# Design review: a nanobody against a HicB-like antitoxin

The target was HicB-like antitoxin of toxin-antitoxin system domain-containing protein.

Target sequence: MKTVKFRIYYDGEYWVAEGIDVSIYTQGKSLDELMKNLKEAVELHFEDDLKSGESIKILSFSEIEVSGVV

Starting nanobody, numbered sequentially along the chain: EVQLVESGGGLVQPGGSLRLSCAASGFIFWNDWMSWVRQAPGKGLEWIGRIRSRGLAAYNPSLKSLVTISRDNSKNTLYLQMNSLRAEDTATYYCARLAEIYIKGRGIEIVPGYWGQGTTVTVSS

Computed backbone of the complex, before any changes:
Amino acid sequence: MKTVKFRIYYDGEYWVAEGIDVSIYTQGKSLDELMKNLKEAVELHFEDDLKSGESIKILSFSEIEVSGVV
Amino acid sequence: EVQLVESGGGLVQPGGSLRLSCAASGFIFWNDWMSWVRQAPGKGLEWIGRIRSRGLAAYNPSLKSLVTISRDNSKNTLYLQMNSLRAEDTATYYCARLAEIYIKGRGIEIVPGYWGQGTTVTVSS
Repeated sequence: MKTVKFRIYYDGEYWVAEGIDVSIYTQGKSLDELMKNLKEAVELHFEDDLKSGESIKILSFSEIEVSGVV
Repeated sequence: EVQLVESGGGLVQPGGSLRLSCAASGFIFWNDWMSWVRQAPGKGLEWIGRIRSRGLAAYNPSLKSLVTISRDNSKNTLYLQMNSLRAEDTATYYCARLAEIYIKGRGIEIVPGYWGQGTTVTVSS
């Protein structure tokens, strides 16, 4: 079992996933698309680990600003 | 902060062998793909190869019979074994942490990440 951590945020145009403990970056136009891309990125990066029977958990963290302005 | 420190360079005679080491810190070494590159005096960078997190390596075809890349994830160390060295292998050798961008439909693109300061290998009689 391996756990990898990602920061998730919206940059004004794209939803971005940026690795905290792995050097992977990906993005999507929606959060749903981002999460699909993130899963695919992790699958490709750790392909050998997955083929050997190891499982991988993605922990993601997002920052969302709450303010009086939209 | 990310640190990559290469060592093991020096003067070696033609036909000799040398093993370079790269000590890594400041990141989770066993999660990342790593690379070796070199730069001969007055020339551009030449890619030697890269190694995946589980130790599967791919090499520059022109060098693959001469070099072996390995890693010890328990020691946070990347290695480059070089054999049958020639004068043209004189260069500064760099260890690199690769950054990866996943693009839907294209897969993983590898871009320059963080580089060490390098270790110099001189092949001379």

All structures and effects on binding here were computed, so they are plausible estimates and not measurements.

## Round 1: S53E

Judged against the starting design, S53E in CDR2 loosened the binder's predicted hold. The serine had only grazed target H45, F46 and D49, and the variant could not be placed reliably on the target. A longer, acidic side chain may have been repelled by target D49. The starting sequence remained the working design.

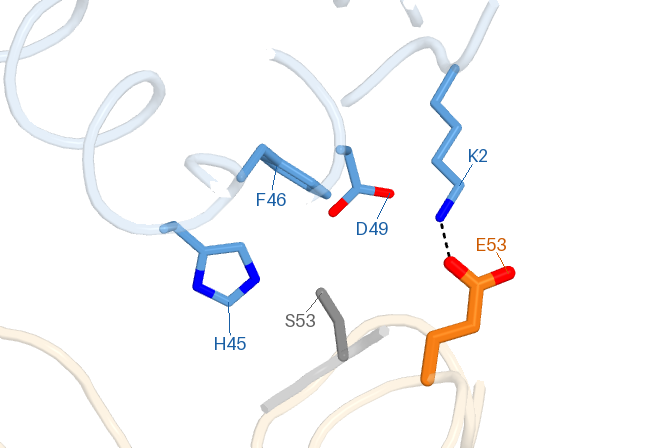
S53E beside target K2, H45, F46 and D49, with the old side chain gray, the new one orange and target residues blue. Only one of the repeated predictions is pictured each time, with dashes for its possible hydrogen bonds; only those that persist from model to model count as bonds in the text.

## Round 2: E100Y and Y102T

The CDR3 mutations E100Y and Y102T were predicted to leave the nanobody binding less tightly, and were dropped. Binder E100 and Y102 had paired with the target's backbone at S23 and Y25, as adjacent strands do. The glutamate had also hydrogen-bonded to target H45, while the tyrosine lay against target T26, N37, E40, A41 and L44. No dependable bound arrangement emerged, and neither mutation could be blamed alone.

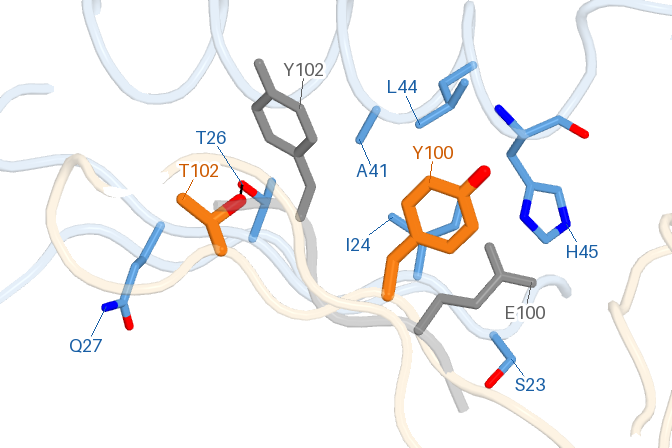
E100Y and Y102T with target S23, I24, T26, Q27, A41, L44 and H45.

## Round 3: S53N and K104P

S53N in CDR2 and K104P in CDR3 made modelled binding stronger. Binder N53 rested against target F46 and hydrogen-bonded to D49, both of which serine had scarcely reached. Binder P104 settled against target N37, which lysine had only brushed. The amide's extra reach or proline's stiffening of the loop could have helped, but their shares were not separated. Both entered the working design.

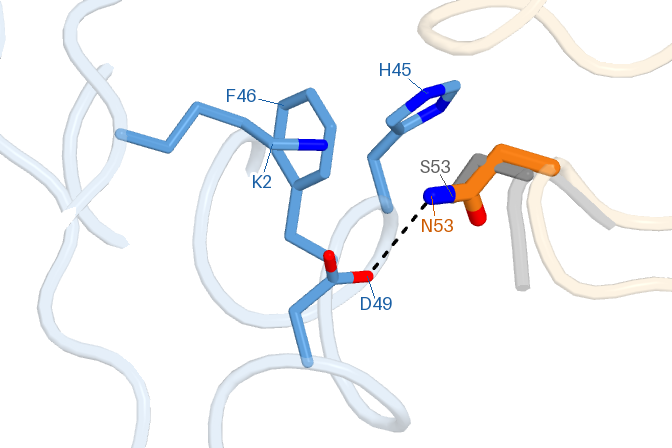
S53N with target K2, H45, F46 and D49.

## Round 4: N53F

Incorporating N53F was expected to reduce affinity sharply. Asparagine had combined contact with target F46 and a hydrogen bond to D49, whereas the variant had no trustworthy placement. A phenyl ring cannot make that bond and was probably too bulky for the space. The working design kept N53.

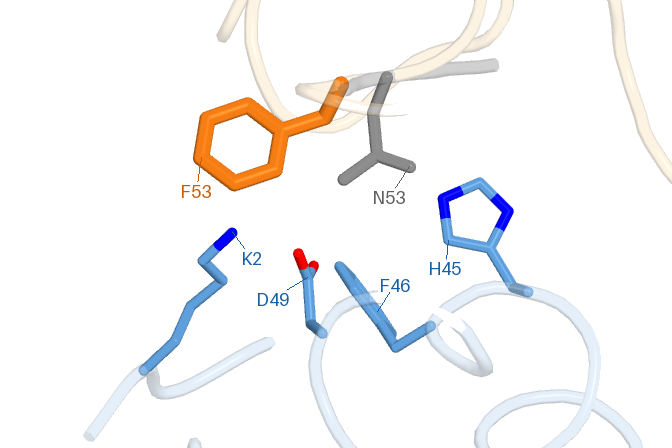
N53F with target K2, H45, F46 and D49.

## Round 5: D32N

Predicted binding after D32N in CDR1 improved, and the mutation was carried forward. Both side chains hydrogen-bonded to the backbone of target S23. Binder N53 switched its hydrogen bond from target D49 to H45, while binder N31 and L98 lost theirs to target D21 and S23, respectively. These shifts did not readily explain the gain.

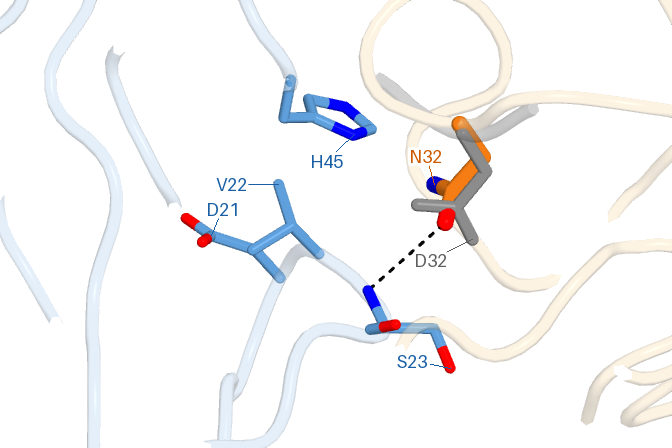
D32N with target D21, V22, S23 and H45.

## Round 6: R52T

Compared with the working design, the R52T variant had a looser computed hold. This CDR2 arginine had formed salt bridges with target E47 and D48, while the short, neutral threonine made no lasting contact. Binder contacts with target H45 and F46 were also lost, although others appeared at target S23, Y25 and D49. Loss of the charge pairing was the likeliest cause, and R52 stayed.

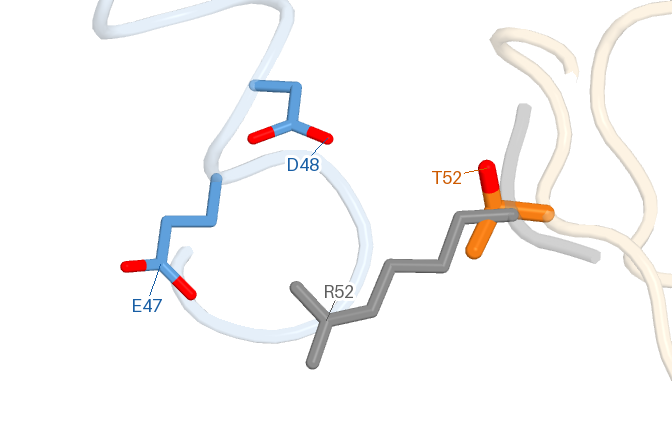
R52T with target E47 and D48.

## Round 7: R52D

R52D left the nanobody binding far less tightly in the prediction, and was rejected. Aspartate gave up the same salt bridges and also placed a negative charge near target D48. That repulsion plausibly explained why reversing the charge cost more than removing it.

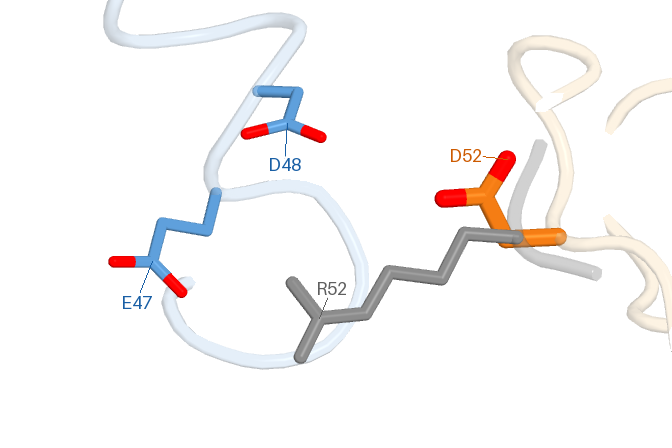
R52D with target E47 and D48.

## Round 8: R54M and P104Y

R54M in CDR2 and P104Y in CDR3 made computed binding weaker. Methionine kept arginine's contact with target D48 and D49 and also touched S52, but could not form the salt bridge to target E54. Tyrosine only skimmed target N37, where proline had rested, and binder Y102 lost its packing against target T26 and N37. Either site could have caused the decline, and neither mutation was kept.

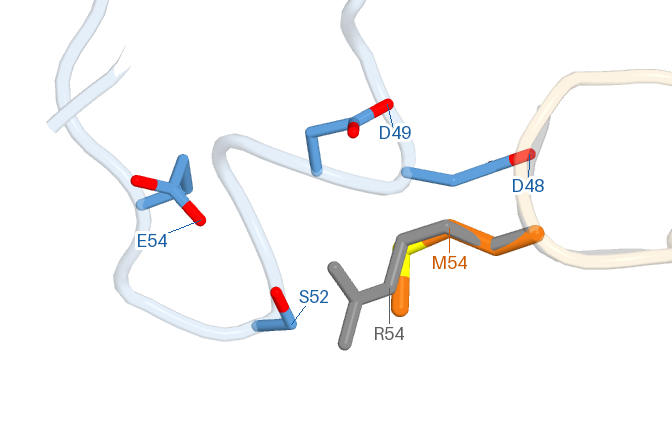
R54M with target D48, D49, S52 and E54.

## Round 9: P104L and I108V

Introducing P104L and I108V into CDR3 was predicted to reduce affinity greatly. Proline had leaned on target N37 and isoleucine on target L44 and H45, but neither replacement held a stable contact. Binder Y102 again lost packing against target T26 and N37. Its doing so in both variants that replaced P104 suggested that proline helped to position the loop. The working design was unchanged.

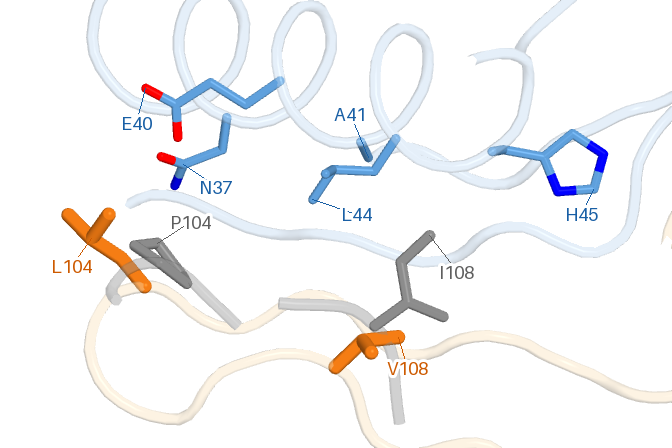
P104L and I108V with target N37, E40, A41, L44 and H45.

## Round 10: I101V and Y102R

Modelled binding after I101V and Y102R in CDR3 was reduced, so both were set aside. Valine sat against target Y25 more fully than isoleucine had. Arginine preserved the backbone pairing with target Y25, reached Q27 and formed a salt bridge with E40, but lacked tyrosine's contact with target A41 and L44. Binder I108 also slipped off target H45. The new polar contacts apparently did not repay the lost nonpolar cover on the target helix.

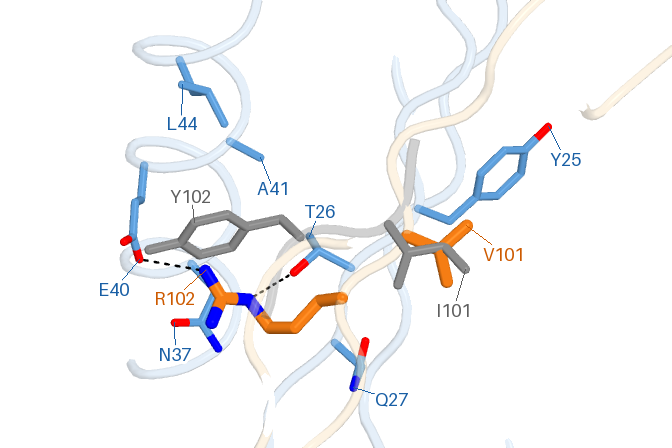
I101V and Y102R with target Y25, T26, Q27, N37, E40, A41 and L44.

## Round 11: W33Y and Y102A

Against the working design, the variant carrying W33Y in CDR1 and Y102A in CDR3 had a much looser predicted grip. Binder Y33 reproduced tryptophan's contacts with target H45. Binder A102 kept the backbone hydrogen bonds but none of the ring's contacts with target T26, N37, E40, A41 and L44. Binder N53 and I108 also lost contacts with target H45. The missing ring was the likelier cause, though it was not tested alone, and both mutations were discarded.

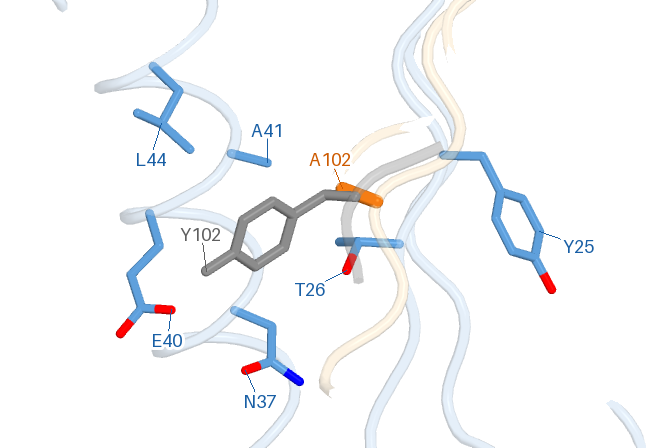
Y102A with target Y25, T26, N37, E40, A41 and L44.

## Round 12: R52N and I108V

R52N with I108V was expected to leave the nanobody bound less tightly, and neither was adopted. Asparagine offered a hydrogen bond to target D48 in place of the salt bridges to E47 and D48. Valine still touched target L44 but no longer H45. As with the other replacements of R52, binder W33 and N53 lost hydrogen bonds to target H45, suggesting that the arginine also steadied its neighbours.

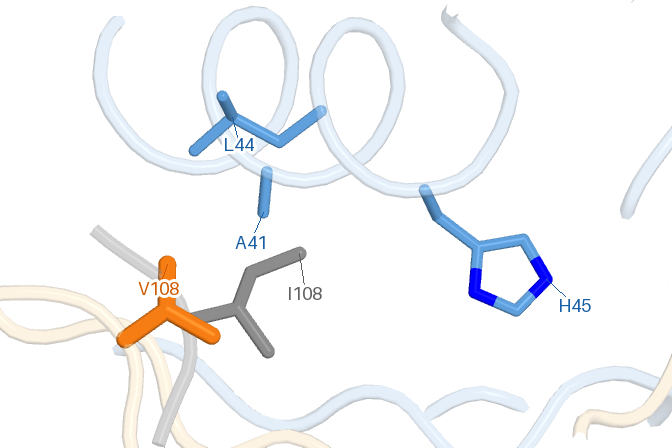
I108V with target A41, L44 and H45.

## Round 13: N32G and W33D

N32G and W33D in CDR1 made predicted binding much weaker. Asparagine had bonded to the backbone of target S23, and tryptophan had lain against target H45 and bonded to its backbone. The variant yielded no reliable complex. Glycine's flexibility and the exchange of a large ring for a small acid may both have contributed. The working design stood.

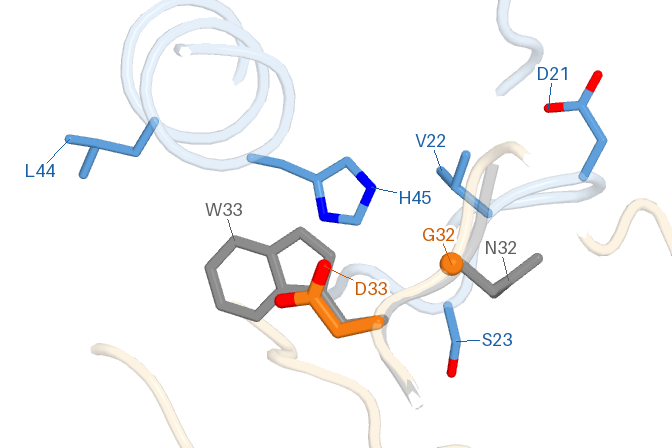
N32G and W33D, laid onto the earlier design's pose, with target D21, V22, S23, L44 and H45.

## Round 14: I28V and Y102T

Adding I28V in CDR1 and Y102T in CDR3 cut computed affinity severely, and neither was retained. Valine touched target D21 as isoleucine had. Threonine kept the backbone pairing with target Y25 and contact with T26, but did not reach the helix. Binder P104 and I108 also came away from target N37 and H45, respectively. As in round 11, backbone pairing seemed insufficient without the tyrosine ring, although a cost from I28V could not be excluded.

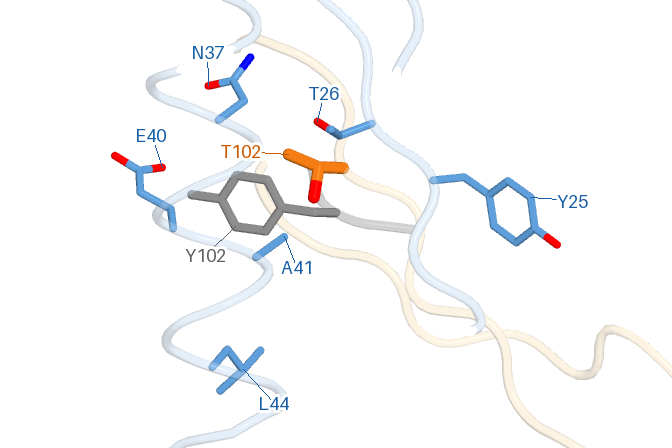
Y102T with target Y25, T26, N37, E40, A41 and L44.

## Round 15: N32E and E100F

Predicted binding after N32E in CDR1 and E100F in CDR3 improved greatly, and both joined the working design. Binder E32 kept the bond to the backbone of target S23, added one to its side chain, and lay against target V22 and S23. Binder F100 preserved the backbone pairing and the contact with target I24 and H45, while trading a hydrogen bond to H45 for packing against L44.

Elsewhere, binder N31 and R97 gained hydrogen bonds, N53 moved its bond back to target D49, and Y102 lost its bonds to target T26 and E40. A ring plausibly suited the nonpolar surface around target I24 and L44 better than a carboxylate did, but the longer reach of E32 may also have mattered.

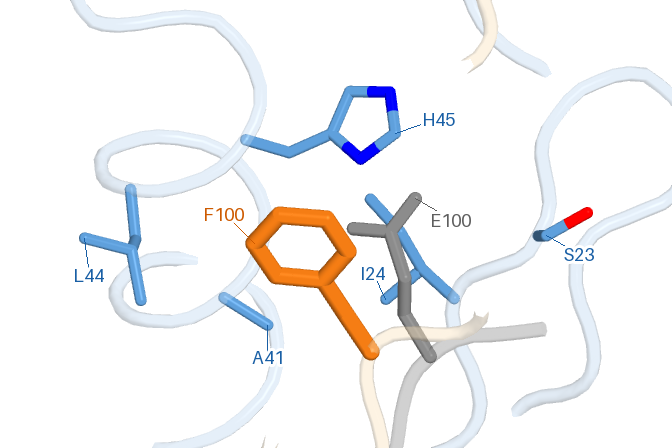
E100F with target S23, I24, A41, L44 and H45.

## Round 16: L56G and A99D

With L56G in CDR2 and A99D in CDR3, the modelled hold was about as firm as the working design's. Leucine had made only glancing contact with target D48, so glycine probably gave up little. Aspartate rested against target Y25 as alanine had. Neither mutation was taken forward.

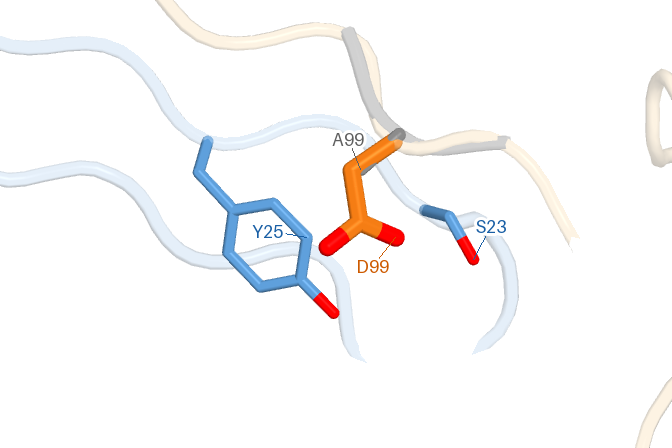
A99D with target S23 and Y25.

## Round 17: I28N

I28N in CDR1 was predicted to leave the nanobody binding about as tightly as before. By now isoleucine only brushed target D21, and asparagine did the same, as would suit a peripheral position. Binder N31 lost its bond to the backbone of target D21 at no evident cost. The working design kept I28.

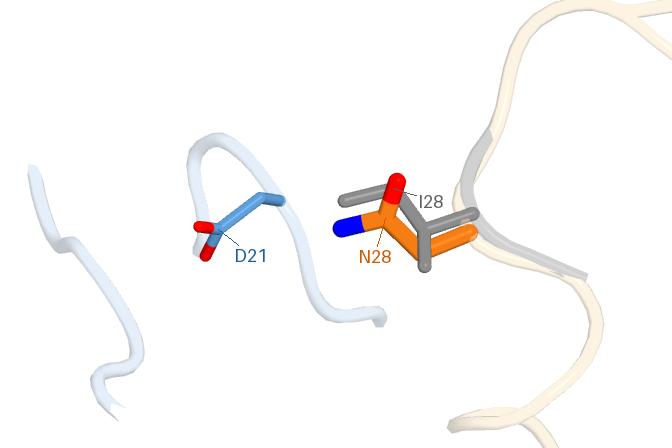
I28N with target D21.

## The resulting design and what the target favored

The best design came from round 15. It differed from the start by D32E, S53N, E100F and K104P, and had far stronger predicted binding and a confidently modelled interface.

Final sequence: EVQLVESGGGLVQPGGSLRLSCAASGFIFWNEWMSWVRQAPGKGLEWIGRIRNRGLAAYNPSLKSLVTISRDNSKNTLYLQMNSLRAEDTATYYCARLAFIYIPGRGIEIVPGYWGQGTTVTVSS

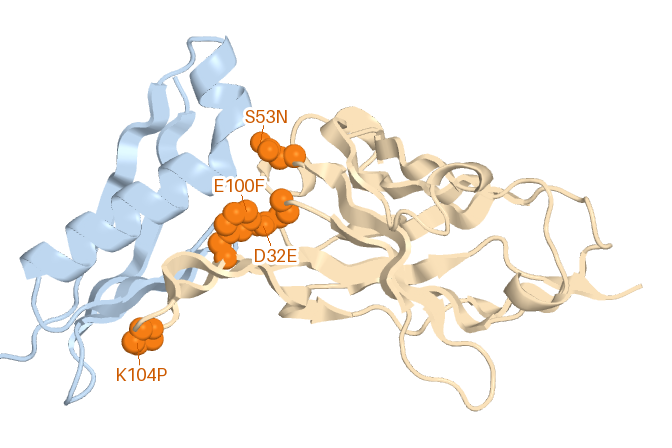
The whole final complex, with the target pale blue, the binder pale orange and side chains that differ from the start as orange spheres.

The predictions favored a CDR3 whose backbone paired with target S23 and Y25 and whose side chains covered the neighbouring strand and helix. That meant aromatic rings at binder positions 100 and 102, supported by proline at 104 and isoleucine at 108. These preferences were inferred from paired mutations, so the weight of each remained uncertain.

In CDR2, the predictions favored positive charge facing the target's acidic stretch, with binder R52 against target E47 and D48 and, less certainly, binder R54 against target D49 and E54. Between them, position 53 suited a modest, neutral polar side chain. In CDR1, the best design used glutamate at 32 to hydrogen-bond to target S23 and an aromatic ring at 33 against target H45. Binder positions 28, 56 and 99 appeared more tolerant.

The changes to avoid, on these predictions, were an acid at binder position 52 or 53, a bulky ring at 53, loss of the CDR2 arginines, stripping positions 32 and 33 together, and anything that drew CDR3 away from the target helix, especially replacing Y102.